The target is a nucleotidyltransferase domain-containing protein from Bacteroides.

Target sequence: MKYGLEEQTLQTIFLIFGKYPEVEEVILYGSRAKGNFKPFSDIDITLKGKISPETLLSINCAFSESSLPYLFDISIFNDLNNQNLIDHINRWGKVIYTAASTDISANQP

Starting nanobody, numbered sequentially along its chain: QLQLVESGGGLVQAGGSMRLSCAASRNIVDYKLGWHRQAPGKQRELVAKISTVNTLYADSVKGRFTISRDNTKNTVYLQMNSLKVEDTAVYYCAADRPTDDGDYWGQGTQVTVSS

Structure prediction before any mutation:
Amino acid sequence: MKYGLEEQTLQTIFLIFGKYPEVEEVILYGSRAKGNFKPFSDIDITLKGKISPETLLSINCAFSESSLPYLFDISIFNDLNNQNLIDHINRWGKVIYTAASTDISANQP
Amino acid sequence: QLQLVESGGGLVQAGGSMRLSCAASRNIVDYKLGWHRQAPGKQRELVAKISTVNTLYADSVKGRFTISRDNTKNTVYLQMNSLKVEDTAVYYCAADRPTDDGDYWGQGTQVTVSS
């Protein structure tokens, strides 16, 4: 269990993002990244990569259809304009997924 | 600092509908908002929660309740349809965001569903 999430839940999240090669990094933030989460705390995620609005919509639909019992809040890091949020992400954010490109060791266990 | 005030509760017959409102004291665009309820002798439970684009509902209210938000009015709503006696509870509005260390809660509004 990592970030208060079972390994099965994390693998489902990774499988979904793995279908979108435009997603280069997935950064978890908020209470799960800080360690002060509750069992059903939201899953706050910001994405790095060249991600179109159409791709972000598709990602949100995929999570909605997944039946995971969590509220997902998914944004694109480079589109954020709230400096307090950017500072929080820079301080507490955890990279939980990195795209497996043409090179080795793109993601960590 | 963020204040939340619920309204719209009261007495309703089973099968009926009711809409709860929660007015926030300032802009809510960066907050996630939700409704919780607590029946007598029971633990407080999540009913519904809304982020910018996503919603989450308790299984017991799916298909009957709808959460929505109006950021221009700093207000979040809970539309409750097909009400059942077991929906009787005090309903609380709640807000949170990642940059704040705690949640914000309203005072609660009573909903009573009579058979």
């Amino acid at each position: 269990m990592k970030y208060g999430l079972e390994e099965q839940t994390l693998q489902t999240i990774f499988l979904i993002f793995g279908k979108y090669p435009e997603v280069e990094e997935v950064i978890l933030y908020g209470s799960r990244a800080k360690g002060n989460f509750k069992p059903f705390s939201d899953i706050d995620i910001t994405l790095k990569g060249k991600i179109s609005p159409e791709t972000l919509l598709s990602i949100n639909c995929a999570f909605s259809e997944s039946s995971l019992p969590y509220l997902f809040d998914i944004s694109i890091f480079n589109d954020l304009n709230n400096q307090n949020l950017i500072d929080h992400i820079n301080r507490w954010g955890k990279v939980i997924y990195t795209a497996a490109s043409t090179d080795i060791s793109a993601n960590q266990p | 600092q963020l204040q939340l005030v619920e309204s719209g509760g009261g007495l309703v017959q089973a099968g009926g509908s009711m809409r709860l409102s929660c007015a926030a004291s300032r802009n809510i665009v960066d907050y996630k908002l939700g409704w919780h309820r607590q029946a007598p002798g029971k633990q407080r439970e999540l009913v519904a929660k809304i982020s910018t684009v996503n919603t989450l509902y308790a299984d017991s209210v799916k298909g009957r309740f709808t959460i929505s938000r109006d950021n221009t009015k700093n207000t979040v709503y809970l539309q409750m349809n097909s009400l059942k006696v077991e929906d009787t509870a005090v309903y609380y509005c709640a807000a949170d965001r990642p940059t704040d260390d705690g949640d914000y809660w309203g005072q609660g509004t009573q909903v009573t569903v009579s058979s």

All structures and outcomes here are computed predictions rather than measurements, and real binding may differ.

Q: The binder's Val53, in CDR2, rests against target Asn60. With glycine in its place, where does the mutant stand relative to its parent, the starting design?

A: About level in predicted binding, so the parent stays. Gly53 only grazes Asn60, but binder Asn54 now leans on that residue, perhaps compensating.

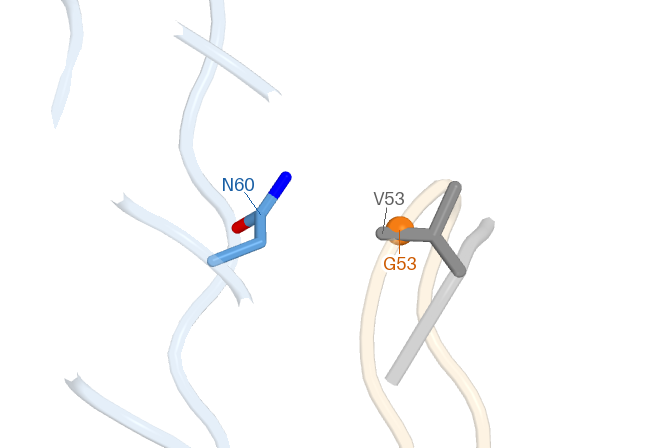
Glycine in place of Val53, with the old side chain gray, the new residue orange and target Asn60 blue. These views use one predicted model apiece and draw its polar contacts as dashes; the text counts only contacts that most of the models share.

Q: Binder Asn54 hydrogen-bonds to the backbone of target Phe72. Is a mutant with glycine in place of Asn54 predicted to be the better binder?

A: No, far worse. The model cannot place the binder reliably. Glycine has no side chain to make the bond, which may anchor CDR2.

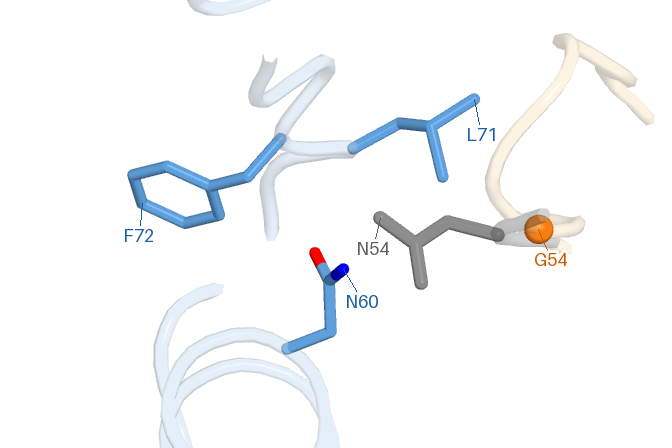
Glycine in place of Asn54, with target Asn60, Leu71 and Phe72.

Q: Binder Leu56, in CDR2, lies against target Tyr70 and Leu71. Is predicted binding lower or higher with aspartate in its place?

A: Much lower, and no dependable arrangement of the complex emerges. A charged carboxylate probably suits these largely hydrophobic neighbours poorly.

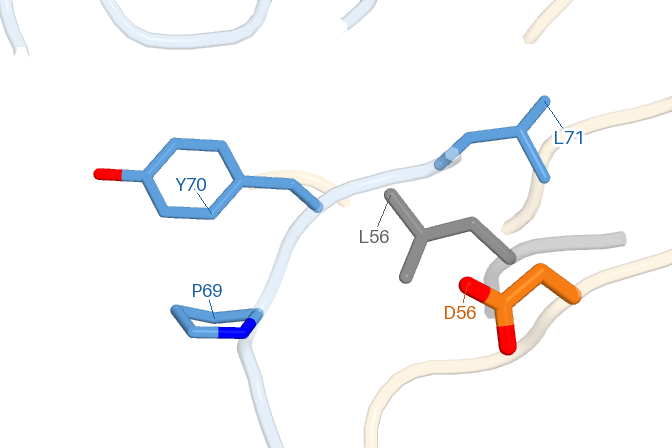
Aspartate in place of Leu56, with target Pro69, Tyr70 and Leu71.

Q: Binder Thr52, in CDR2, has no consistent contact with the target. Is serine in its place harmful or helpful?

A: Helpful, by the prediction, and this mutant becomes the parent. Ser52 brushes target Asp73, and binder Leu56 gains contact with target Pro69. Shedding a methyl group may let the loop settle better.

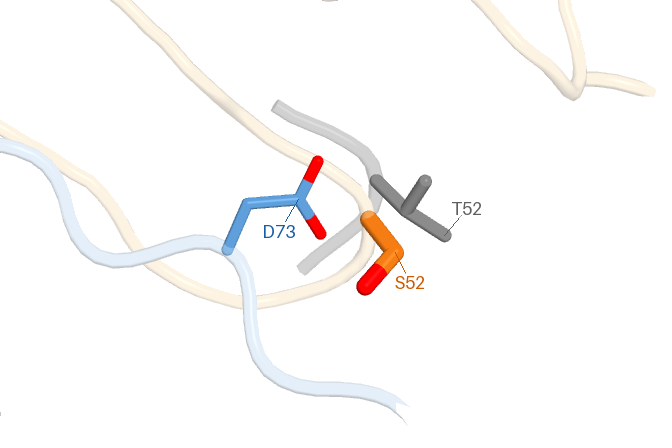
Serine in place of Thr52, with target Asp73.

Q: In the Ser52 parent, binder Val53 still touches target Asn60. Where does a mutant with glycine in place of Val53 stand against this parent?

A: Ahead in predicted binding, so Gly53 is carried forward. It skims Asn60, while binder Asn54 settles against Asn60 and binder Asp30 against target Asn82. The same replacement is neutral beside Thr52, so any benefit from glycine's flexibility seems to depend on its neighbour.

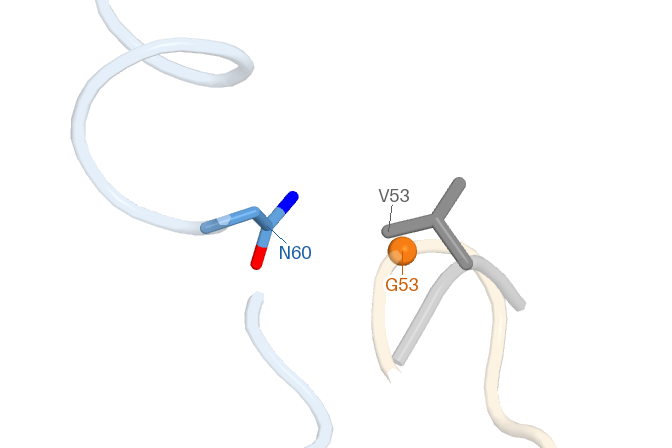
Glycine in place of Val53, with target Asn60.

Q: Binder Leu56 contacts target Tyr70 and Leu71. Is phenylalanine in its place predicted to give a better binder?

A: No, a far worse one. Phe56 keeps those partners and adds target Pro69, but binder Lys32 and Ser51 lose touch with Leu71. The bulkier ring may displace the surrounding interface, so hydrophobicity alone seems insufficient.

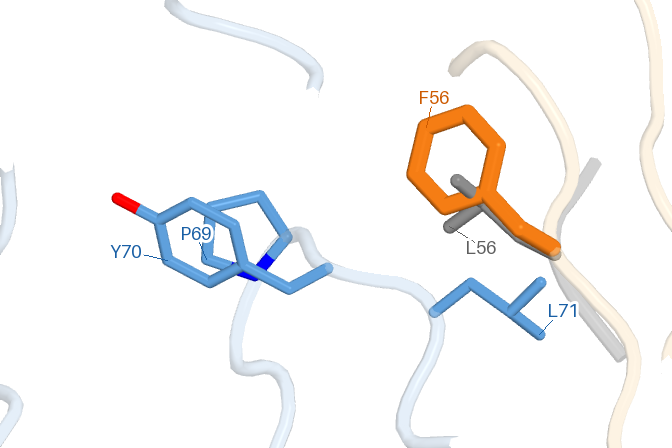
Phenylalanine in place of Leu56, with target Pro69, Tyr70 and Leu71.

Q: Binder Ser51, in CDR2, sits against target Leu71 and Asp73 and hydrogen-bonds to the Phe72 backbone. Is modelled binding lower or higher with asparagine in its place?

A: Lower. Asn51 keeps the hydrogen bond and the Leu71 contact but loses Asp73. Binder Lys32 forms a salt bridge with Asp73, yet no longer fits snugly against it or Leu71. The larger side chain probably crowds this spot.

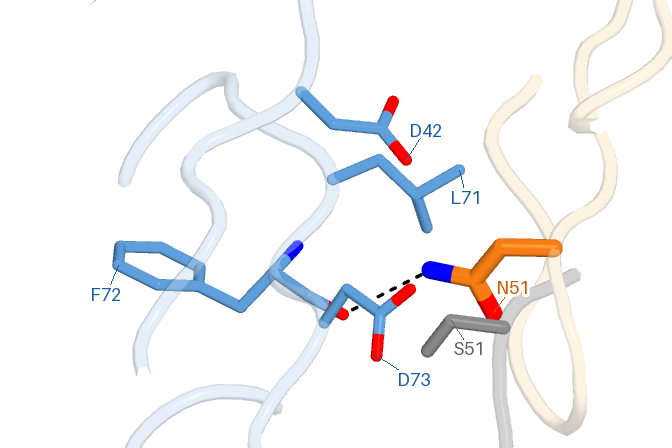
Asparagine in place of Ser51, with target Asp42, Leu71, Phe72 and Asp73.

Q: Binder Asn54 now hydrogen-bonds to target Asn60 and rests against both it and Phe72. Is serine in place of Asn54 harmful or helpful?

A: Very harmful, the model suggests. Ser54 makes only glancing contact with target Leu71 and Phe72, and binder Ser51 loses its bond to the Phe72 backbone. Serine is probably too short to span Asn60 and Phe72.

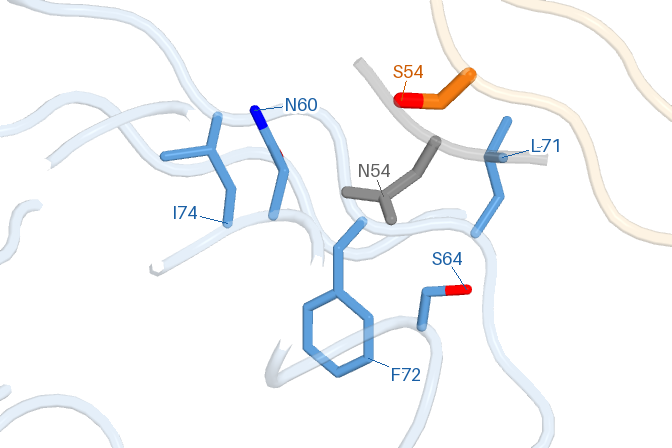
Serine in place of Asn54, with target Asn60, Leu71 and Phe72.

Q: Binder Lys49, in CDR2, forms a salt bridge with target Asp42 and lies along Leu71. Where does arginine in its place leave the mutant relative to the parent?

A: Far behind in predicted binding. Arg49 keeps the salt bridge but loses Leu71, as does binder Lys32, and binder Ser51 loses its bond to target Phe72. Charge alone seems insufficient, and lysine's slimmer shape may matter.

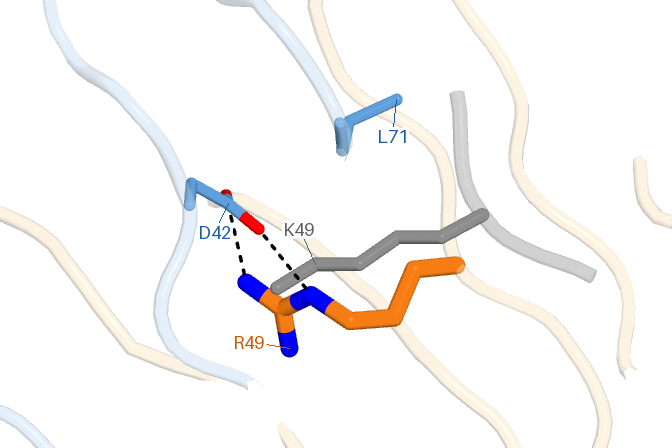
Arginine in place of Lys49, with target Asp42 and Leu71.

Q: Binder Lys32, in CDR1, forms salt bridges with target Asp42 and Asp44 and also touches Leu71 and Asp73. Is a mutant with alanine in its place predicted to bind better?

A: No, far worse, with no trustworthy placement on the target. Alanine has neither the charge nor the reach to engage this acidic patch, which likely explains the drop.

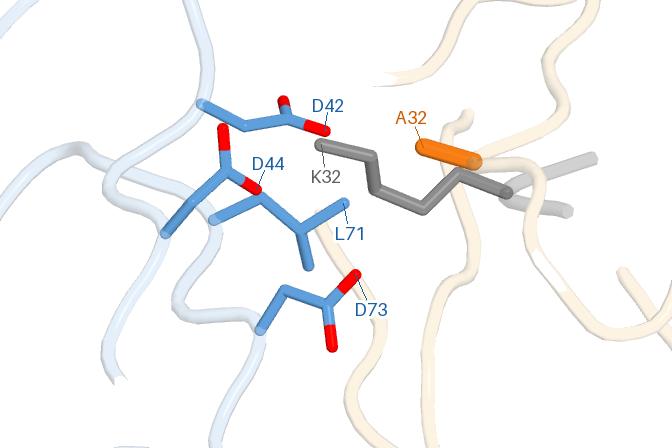
Alanine in place of Lys32, with target Asp42, Asp44, Leu71 and Asp73.

Q: Binder Arg97, in CDR3, only grazes target Asn82. Is expected binding lower or higher with tyrosine in its place?

A: Lower. Tyr97 gains a hydrogen bond to Asn82, while binder Thr99 loses contact with target Asn84. This exchange does not clearly explain the result.

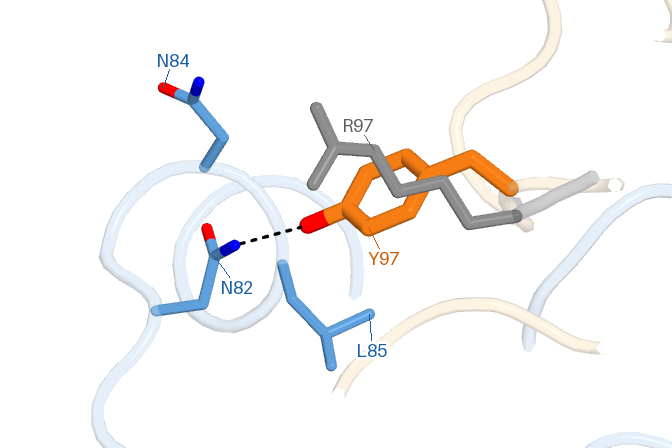
Tyrosine in place of Arg97, with target Asn82, Asn84 and Leu85.

Q: Binder Ser52 lightly contacts target Asp73 and Ile74. Is lysine in its place harmful or helpful?

A: Very harmful, as modelled. Despite the nearby aspartate, Lys52 finds no lasting partner. Binder Ser51 loses its bond to target Phe72, and binder Lys32 its contact with target Leu71. Since serine also beats threonine here, small size appears to matter.

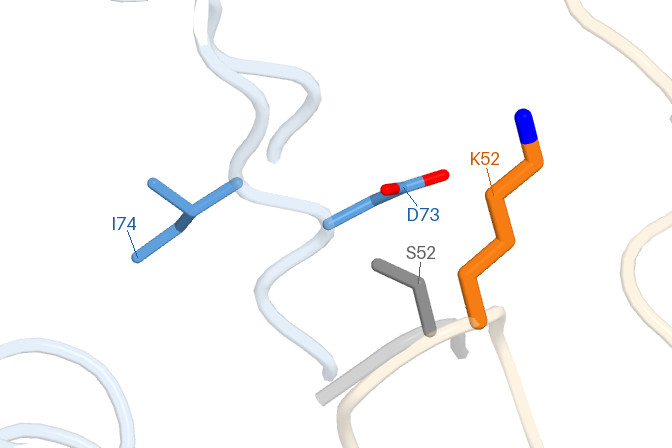
Lysine in place of Ser52, with target Asp73 and Ile74.

Q: Binder Asn54 touches target Asn60 and Phe72, hydrogen-bonding to the former. With threonine in its place, how does the mutant compare with the parent?

A: It falls behind in predicted binding. Thr54 touches both residues but bonds to the Phe72 backbone instead of Asn60. Its extra methyl may preserve packing that serine cannot, making the setback milder.

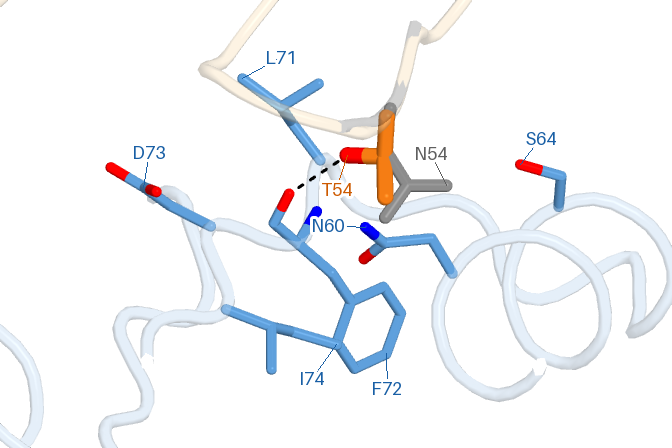
Threonine in place of Asn54, with target Asn60, Leu71 and Phe72.

Q: Binder Ser51 nestles against target Leu71 and Asp73 while bonding to the Phe72 backbone. Is histidine in its place predicted to improve binding?

A: No, the prediction is far worse, and the binder's position becomes uncertain. Together with the asparagine mutant, this suggests that there is little room here.

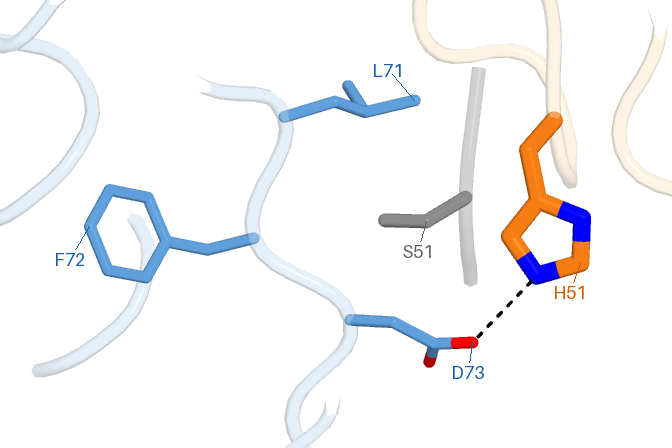
Histidine in place of Ser51, with target Leu71, Phe72 and Asp73.

Q: Binder Thr99, in CDR3, rests on Asn84 and Leu85 in a target helix. Is computed binding lower or higher with isoleucine in its place?

A: Higher, and this mutant becomes the parent. Ile99 keeps those contacts and reaches target His88, although binder Asp30 sits less closely against target Asn82. A larger, nonpolar side chain probably covers this helix face better.

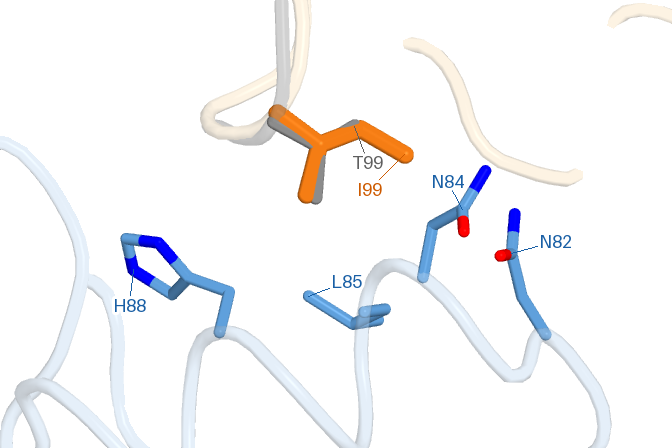
Isoleucine in place of Thr99, with target Asn82, Asn84, Leu85 and His88.

Q: In this parent, binder Asn54 hydrogen-bonds to target Asn60 and the Phe72 backbone, and lies against Phe72. Is isoleucine in its place harmful or helpful?

A: Very harmful, according to the model, which finds no convincing way to seat the binder. Isoleucine is similar in size, but its side chain cannot hydrogen-bond, so polarity probably matters here.

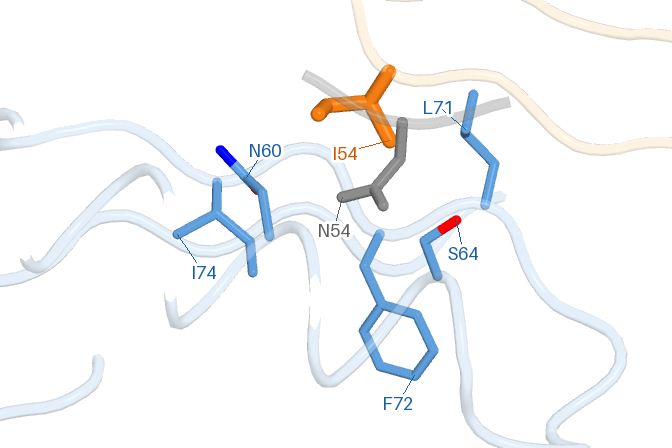
Isoleucine in place of Asn54, with target Asn60, Leu71 and Phe72.

Q: Binder Thr55, in CDR2, just skims target Leu71. Where does a mutant with tryptophan in its place stand relative to the parent?

A: About level in predicted binding, so Thr55 stays. Trp55 only brushes target Ser64 and Leu71, while binder Asn54 trades its contacts with target Phe72 for a bond to the Asn60 backbone. Position 55 probably lies at the rim, where bulk adds little.

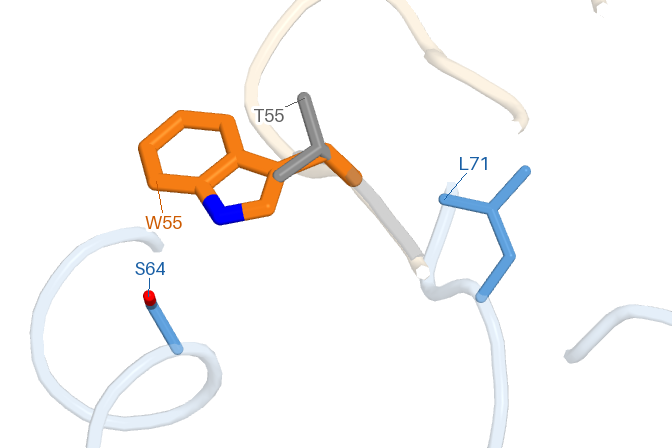
Tryptophan in place of Thr55, with target Ser64 and Leu71.

The best design has serine in place of Thr52, glycine in place of Val53 and isoleucine in place of Thr99. It is predicted to bind far better than the starting nanobody, and its interface is modelled with confidence.

Final sequence: QLQLVESGGGLVQAGGSMRLSCAASRNIVDYKLGWHRQAPGKQRELVAKISSGNTLYADSVKGRFTISRDNTKNTVYLQMNSLKVEDTAVYYCAADRPIDDGDYWGQGTQVTVSS

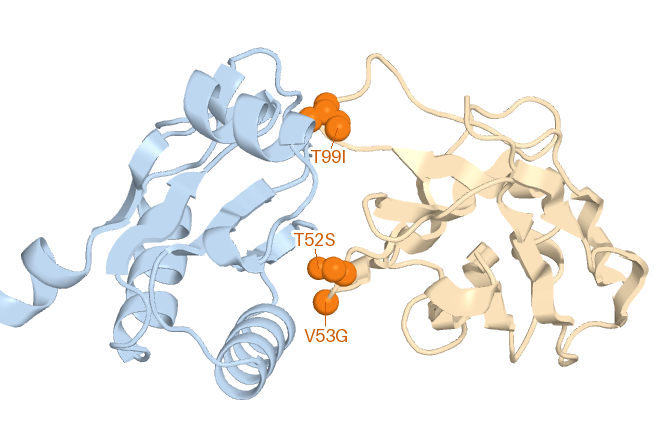
The whole final complex, with the target pale blue, the binder pale orange and the side chains that differ from the start as orange spheres.

The predictions favor a binder that meets the target's acidic patch with lysines: Lys32 for target Asp42 and Asp44, and Lys49 for Asp42, both also lying against target Leu71. Along the target strand, they favor a small hydrogen-bonding serine at binder position 51 and an asparagine at 54 that links the Phe72 backbone to target Asn60. Nearby, the binder does best with small residues, serine at 52 together with glycine at 53, while position 55 tolerates tryptophan without gain. Aliphatic side chains suit the flanks, with binder Leu56 on target Tyr70 and Leu71, and binder Ile99 on target Asn84, Leu85 and His88.

The predictions argue against removing the binder's Lys32 side chain, using arginine at 49, enlarging 51 or 52, or putting aspartate or phenylalanine at 56 or tyrosine at 97. Every replacement tried for Asn54 also fares worse. A new contact is no sure gain, especially when the fit around target Leu71 and Phe72 loosens.